Shaping a nanobody against UPF0201 protein AOA66_0371

The binder covers a surface of the archaeal UPF0201 protein AOA66_0371 formed by two helical stretches and residues near the start of the chain. All structures and outcomes here are computed rather than measured, so real binding may differ.

Target sequence: MDEVDVHVEVEVNPTEDPEKVRKAVENIFGSVEFEVKTHGRGSLLIAKSKGIDGLTKLYNLLRRERIRDAARGVLFDGLEEKSTVFYLNKQVAYAGRISFSKPVAESPLGPIKVQIRCDNPRELIEWLAPKTT

Starting nanobody: QVQLQESGGGLVQAGGSLRLSCAASGRIDSIELFGWFRQAPGKEREFVAAIVWKISITNYADSVKGRFTISRDNAKNTVYLQMNSLKPEDTAVYYCAANTDLNARSDFQYWGQGTQVTVSS

This is the structural model for those sequences.
């Protein structure tokens, strides 16, 4: 079965509006089910999606914003045996765009952590972010 | 300009199997996504399964997961739906569909005429 699992984690700091953080995730990954857990003085939003639906907006955004070459490097840097892990700027995601972040975010609000799990993550990366040059 | 032609429908007893085929012709190189939908009498058309043409990433409706398998043969420009453990509630007209983008939630751009699947108890 060639299904893909998308797992998203993002902190909601005490000063943040949880609905805006949910919107940031939904702008990149579409309609997803959220689970909320207590985390420090704030909370952690966890979103999961399966299959093509979890990838459709990301796939299209990478092409619309012409950032496939940059995304390719980030996705391969996060490569593991059965997954790739990367991080997104939360505020840019709220605006409906993609900006890759470091695991320890340069933004004071923390990043969106994304893990895409599948049988062949190298093939997935080639499909999401093929070389454009 | 993509044309889709379904085949393989028919009458089968509950617990049986059928394989549907969807032959695609025309500008297939522009297609990103193929899917199967079904419509039972008096009900709205519902999603069954989808597959990314270039790689084997799939989606299934919860009602068919574990029983149905979507697959592709790029050399024959054909998409399949293997339906196992069929139930009377699987009775419907099954439609093949194709789309030039990955939006599995929007209406697909191209549709076949449909093939009837009838599952008797």
């Amino acid at each position: 079965m060639d299904e893909v699992d998308v797992h998203v984690e993002v902190e909601v700091n005490p000063t943040e509006d949880p609905e805006k953080v949910r919107k940031a995730v939904e702008n990149i990954f579409g309609s997803v089910e959220f689970e909320v857990k207590t985390h420090g003085r704030g909370s952690l939003l966890i979103a999961k999606s399966k299959g093509i639906d979890g990838l459709t907006k990301l796939y299209n955004l990478l092409r619309r914003e012409r950032i496939r070459d940059a995304a390719r490097g980030v996705l391969f840097d996060g490569l593991e045996e059965k997954s790739t892990v990367f991080y997104l700027n939360k505020q840019v995601a709220y605006a409906g765009r993609i900006s890759f972040s470091k695991p320890v975010a340069e933004s004071p609000l923390g990043p969106i952590k994304v893990q895409i799990r599948c049988d062949n993550p190298r093939e997935l990366i080639e499909w999401l972010a093929p070389k454009t040059t | 300009q993509v044309q889709l032609q379904e085949s393989g429908g028919g009458l089968v007893q509950a617990g049986g199997s059928l394989r549907l085929s969807c032959a695609a012709s025309g500008r297939i190189d522009s297609i990103e996504l193929f899917g199967w939908f079904r419509q039972a009498p008096g009900k709205e058309r519902e999603f069954v399964a989808a597959i990314v043409w270039k790689i084997s990433i799939t989606n299934y409706a919860d009602s068919v997961k574990g029983r149905f398998t979507i697959s592709r043969d790029n050399a024959k420009n054909t998409v399949y739906l293997q339906m196992n453990s069929l139930k009377p509630e699987d009775t419907a007209v099954y439609y093949c569909a194709a789309n030039t983008d990955l939006n599995a939630r929007s209406d697909f751009q191209y549709w076949g005429q449909g093939t009837q699947v009838t599952v008797s108890s």

Numbering runs sequentially along each chain and follows no antibody scheme. Edits are always in the binder, and target residues are marked as such. At the outset, the binder's CDR2 loop lies against target V4, I52, E123 and W127, while CDR3 reaches target I52, T56, Y59 and W127. In CDR1, E32 hydrogen-bonds to target Y59. The starting design is the first running best.

Problem. Is the S56→Y, L102→T variant predicted to outperform the running best at binding?

Solution. No, it underperforms by a wide margin. S56 in CDR2 only grazes target D2, but L102 in CDR3 rests against target I52, T56, Y59 and W127. The variant has no reliable pose. Short, polar threonine may cover that largely hydrophobic patch poorly, though the tyrosine could also be responsible.

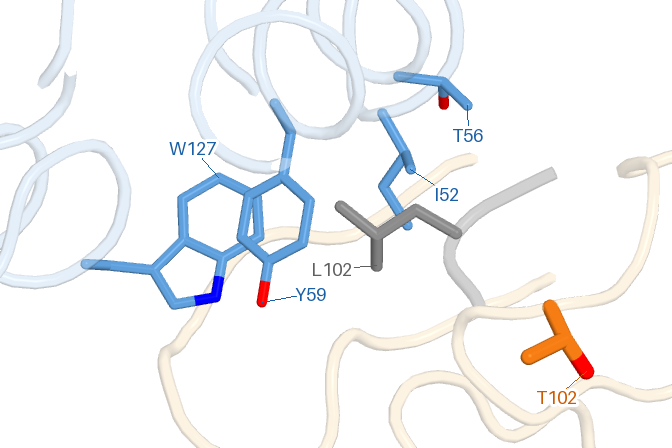
L102→T, laid onto the earlier pose beside target I52, T56, Y59 and W127, with the old side chain gray, the new one orange and target residues blue. These views use one predicted model apiece and draw its polar contacts as dashes; the discussion ignores those that don't recur across predictions.

Problem. Is the target expected to be bound less tightly after L33→S and I55→L?

Solution. Yes, much less tightly. L33 in CDR1 lightly touches target I52, and I55 in CDR2 packs against target E123 and W127. Afterward, no dependable placement emerges. Serine removes hydrophobic bulk and leucine moves a branch point, and either could upset a close fit.

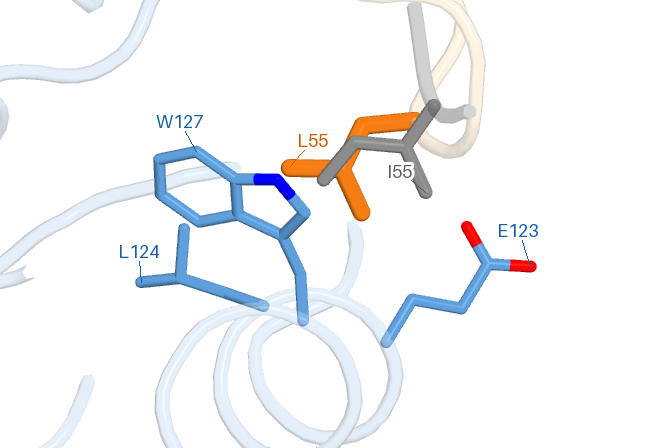
I55→L with target E123, L124 and W127.

Problem. How does predicted binding shift, if at all, with L102→F?

Solution. It doesn't shift appreciably, so the running best stays. Phenylalanine keeps leucine's contacts with target I52, T56, Y59 and W127, and its backbone adds a hydrogen bond to target N60. Meanwhile, binder N59 loses its packing on target G51. The site appears to accept a larger hydrophobic group without rewarding it.

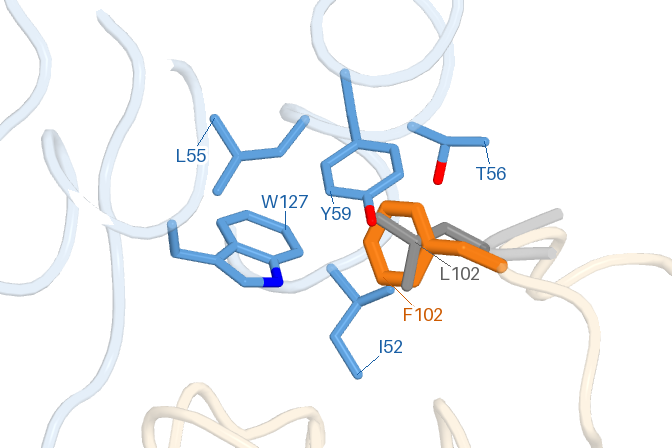
L102→F with target I52, L55, T56, Y59 and W127.

Problem. For predicted binding, is the I57→F, L102→Y variant better, worse or a tie?

Solution. Worse, by far. I57 in CDR2 sits among target V4, I52 and W127, the last two shared with L102. The variant finds no convincing pose. Since phenylalanine alone is tolerated at 102, the likely trouble is tyrosine's extra hydroxyl, a ring at 57, or two rings crowding the same patch.

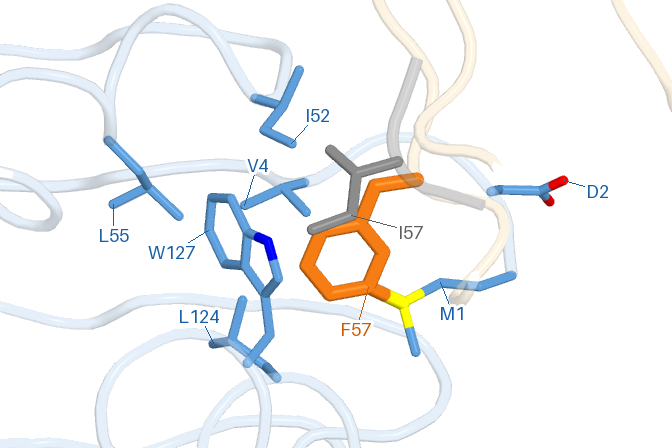
I57→F with target residues including V4, I52, L55 and W127.

Problem. Is the L33→R variant expected to bind better than the running best?

Solution. No, it falls far short. Leucine only brushes target I52, yet replacing it is enough to leave the pose uncertain. So light a contact does not explain the size of the loss. Arginine may bring a charge into hydrophobic surroundings, or leucine may help support the binder's own loops.

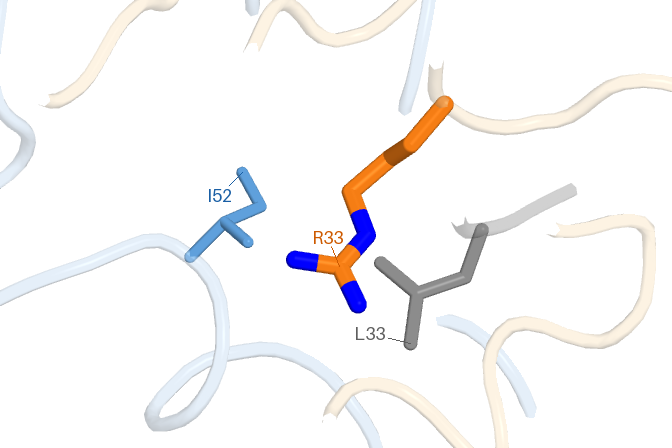
L33→R with target I52.

Problem. Will the modelled hold on the target be looser after S56→K and T58→I?

Solution. No, it is about equally tight, and neither edit is kept. Lysine grazes target D2 just as serine does, forming no salt bridge. The backbone hydrogen bond between T58 and target D2 gives way to faint contact with target D2 and E3. That bond seems dispensable in this variant.

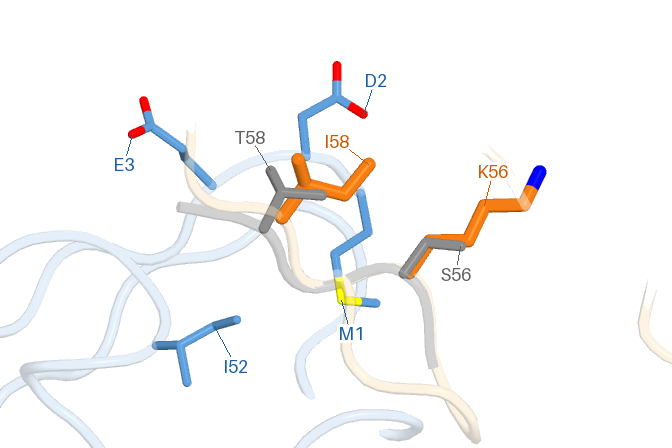
T58→I and S56→K with target M1, D2, E3 and I52.

Problem. Which way, if any, does computed binding move with I55→S?

Solution. It moves sharply downward. Isoleucine lies against target E123 and W127, whereas the serine variant cannot be placed with confidence. This edit stands alone, so position 55 clearly matters to the prediction. A small hydroxyl side chain probably cannot replace the nonpolar surface that meets the tryptophan ring.

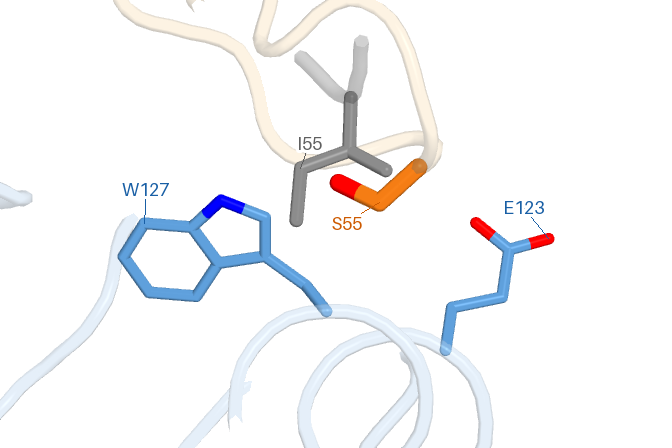
I55→S with target E123 and W127.

Problem. Which tag fits the predicted binding of the I55→W, T58→N variant: better, worse or tie?

Solution. Worse, and greatly so. The edits replace the side chain against target E123 and W127 and the residue whose backbone bonds to target D2, and no credible pose remains. Position 58 has already tolerated one substitution, so suspicion leans toward tryptophan being too bulky at 55, although asparagine is not cleared.

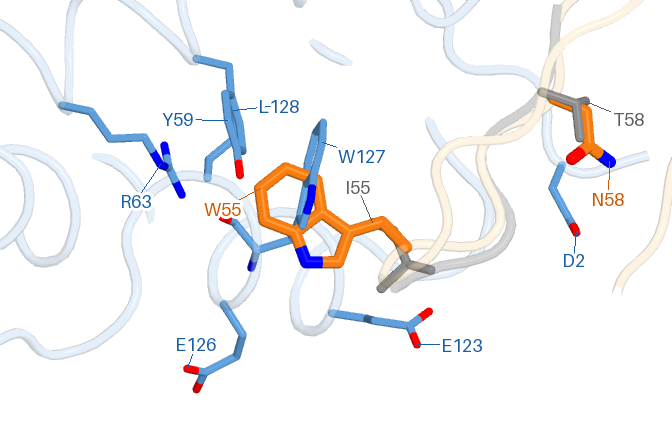
I55→W and T58→N, laid onto the earlier pose near target residues including D2, Y59, E123 and W127.

Problem. Does the S30→D, L102→M, F108→W variant outperform the running best in predicted binding?

Solution. Yes, it outperforms and becomes the running best, carrying all three edits forward. Methionine keeps the packing on target I52, Y59 and W127, and now meets target T56 through a backbone hydrogen bond. Its flexible, nonpolar chain plausibly suits this patch. Positions 30 in CDR1 and 108 in CDR3 make no lasting target contact before or after, but they could act indirectly, so no single edit earns the credit.

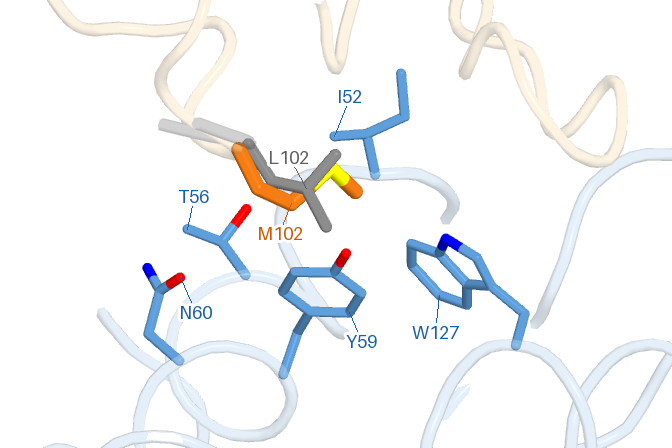
L102→M with target I52, T56, Y59, N60 and W127.

Problem. Is the target predicted to be bound less tightly after E32→Y and D101→Q?

Solution. Yes, less tightly. In the running best, E32 packs against and hydrogen-bonds to target Y59, while D101 in CDR3 skims target N60. The variant adopts a different pose. Y32 packs on target P18 and G42 and bonds to the latter's backbone. Q101 packs on target P14 and bonds to the backbone of target N13, P14 and E16. These new bonds evidently do not make up for leaving the original arrangement.

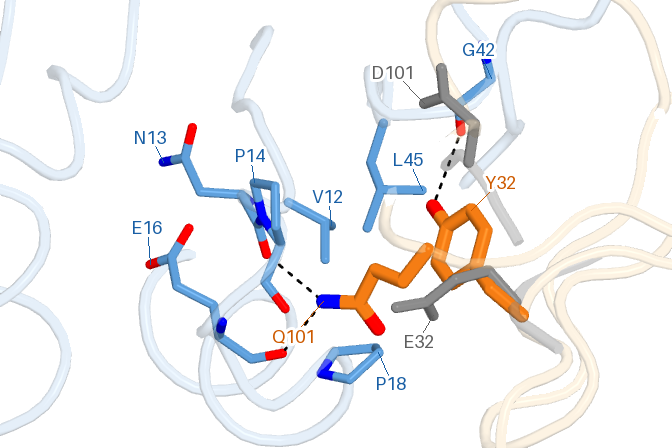
E32→Y and D101→Q, with the old binder laid onto the new pose near target residues including N13, P14, E16, P18 and G42.

Problem. How does expected binding shift, if at all, with N59→Y and M102→V?

Solution. It shifts steeply downward. N59 in CDR2 nestles against target G51 and I52 and hydrogen-bonds to the backbone of the latter, while M102 spans target I52, Y59 and W127. The variant has no trustworthy pose. Tyrosine may be too large to approach the backbone as asparagine does, and valine may be too short to span the patch.

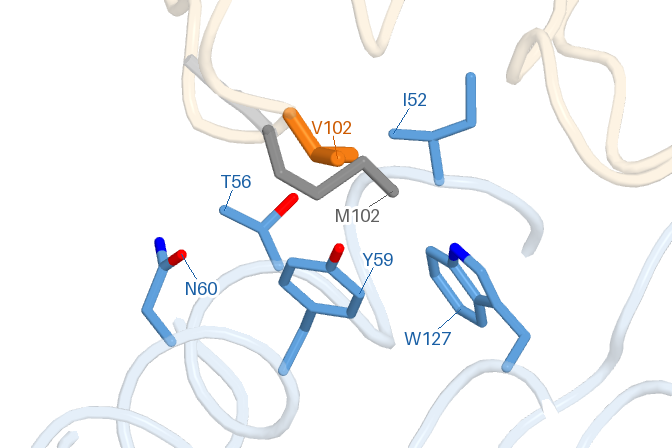
M102→V, laid onto the earlier pose beside target I52, T56, Y59, N60 and W127.

Problem. Tag the predicted binding of the N99→S, M102→L variant as better, worse or tie.

Solution. Tie, so the running best is unchanged. Position 99 in CDR3 has no sustained target contact with either side chain. Leucine packs on target I52, T56, Y59 and W127 but lacks the backbone bond to target T56, and binder L33 loses its packing on target I52. The tie cautions against crediting methionine alone for the earlier gain.

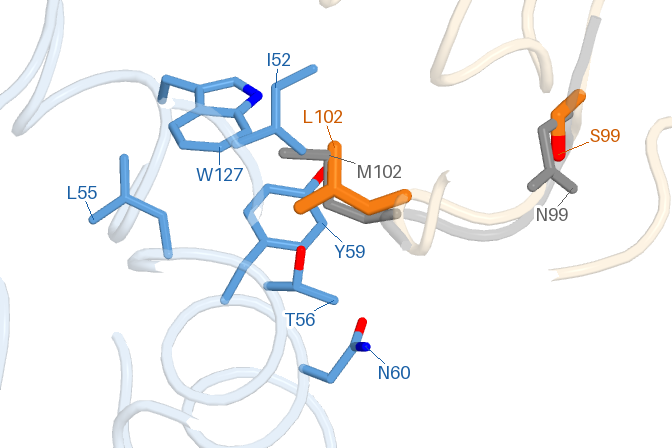
M102→L and N99→S with target I52, L55, T56, Y59, N60 and W127.

Problem. Is the I57→V, N103→D variant computed to outperform the running best at binding?

Solution. Yes, it outperforms, and both edits enter the running best. Valine keeps contact with target V4, G51 and I52 while giving up target M1 and W127. In CDR3, aspartate at 103 packs on target T56 as asparagine does. Elsewhere, binder N59 gains a hydrogen bond to target D53, and M102 reaches target L55. A smaller residue at 57 may let its neighbors settle closer, but the two edits are not tested apart.

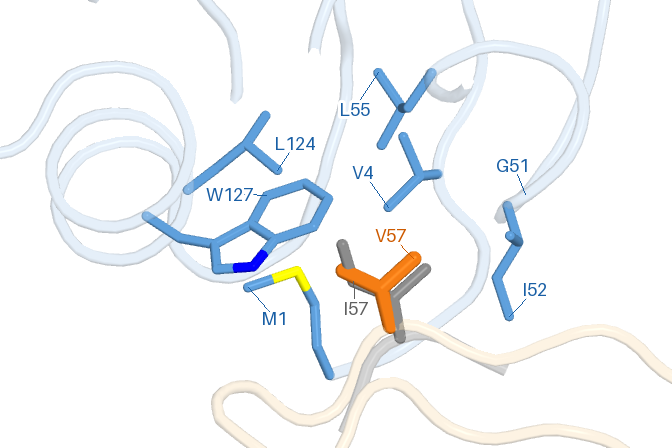
I57→V with target residues including M1, V4, G51, I52 and W127.

Problem. Will modelled binding be weaker after L33→R, S56→I and D103→E?

Solution. Yes, far weaker. By now L33 packs on target I52, S56 on target M1 and D103 on target T56. With all three replaced, the pose is unresolved. Arginine at 33 causes a similar loss by itself in the starting design and could account for this one, so little is learned about the other two edits.

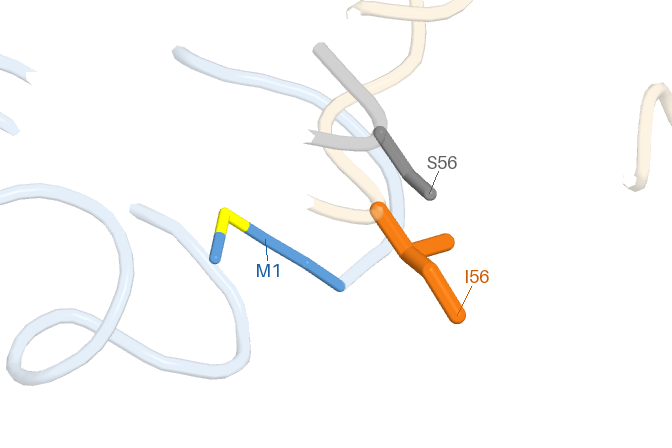
S56→I with target M1.

Problem. What happens to predicted binding with A104→I?

Solution. It shifts upward, and the variant becomes the running best. Alanine in CDR3 scarcely reaches target I52 and D53, whereas isoleucine packs against target I52. This gain belongs to a single edit. The larger nonpolar side chain probably fills spare room beside a hydrophobic residue that the binder already approaches from several sides.

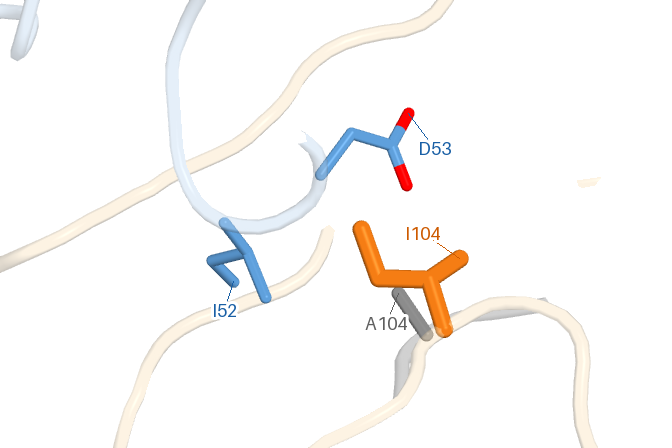
A104→I with target I52 and D53.

Problem. Is the expected binding of the D103→W, R105→Q variant better, worse or a tie?

Solution. Worse, by a large amount. D103 rests on target T56, and R105 in CDR3 forms a salt bridge with target D53. No firm pose survives the edits. Neutral glutamine cannot supply the charge pairing, and tryptophan may crowd the helix, so either could contribute.

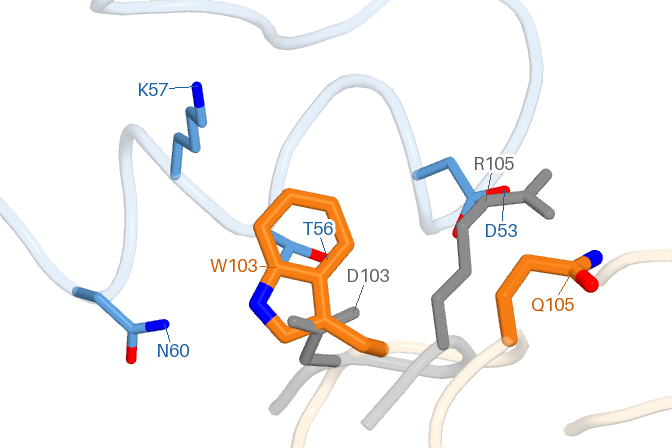
D103→W and R105→Q with target D53, T56, K57 and N60.

Problem. Is the M102→F, R105→Y variant predicted to outperform the running best at binding?

Solution. No, it underperforms. Phenylalanine retains the packing on target I52, L55, T56, Y59 and W127, with the backbone hydrogen bond moving from target T56 to N60. Tyrosine packs against and hydrogen-bonds to target D53, replacing the salt bridge, and binder V57 loses its packing on target I52. Because phenylalanine is harmless in the starting design, the lost charge pair is the likelier cause, though it is not isolated.

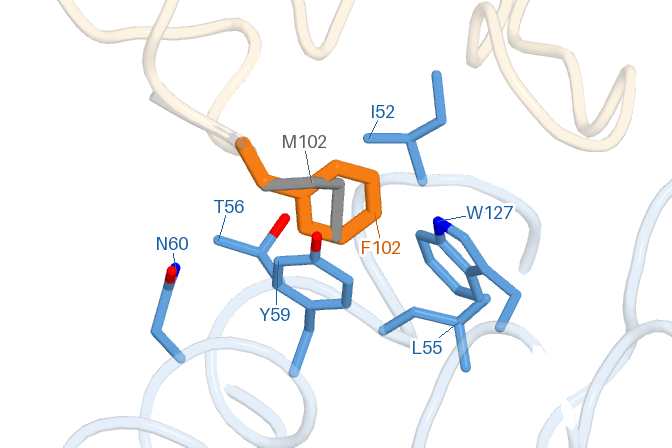
M102→F with target I52, L55, T56, Y59, N60 and W127.

The best design overall carries S30→D, I57→V, L102→M, N103→D, A104→I and F108→W. It is predicted to bind far better than the starting nanobody, and its interface is modelled with confidence.

Final sequence: QVQLQESGGGLVQAGGSLRLSCAASGRIDDIELFGWFRQAPGKEREFVAAIVWKISVTNYADSVKGRFTISRDNAKNTVYLQMNSLKPEDTAVYYCAANTDMDIRSDWQYWGQGTQVTVSS

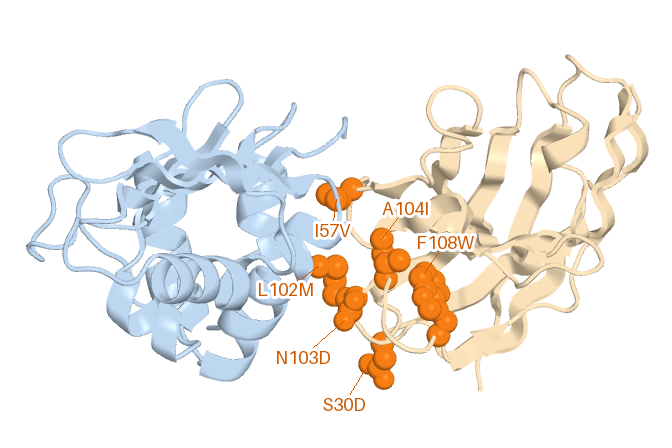
The whole final complex, with the target pale blue, the binder pale orange and side chains that differ from the start as orange spheres.

The predictions favor a binder that surrounds target I52 and covers target W127 with well-fitted nonpolar side chains. Binder L33, V52, V57, M102 and I104 gather around target I52, while V52, I55 and M102 meet target W127. Position 102 accepts methionine, leucine or phenylalanine, position 104 does better with isoleucine than alanine, and position 55 does best with isoleucine among the residues tried.

Around this core, the favored designs keep polar partners: E32 for target Y59, N59 for the backbone of target I52, and a positive R105 for target D53. Support for these comes from combined edits and is less direct.

The clearest things to avoid are arginine at 33 and serine at 55. Short branched residues or tyrosine at 102, and aromatic rings at 55, 57, 59 or 103, also merit caution, though each appears only alongside another edit.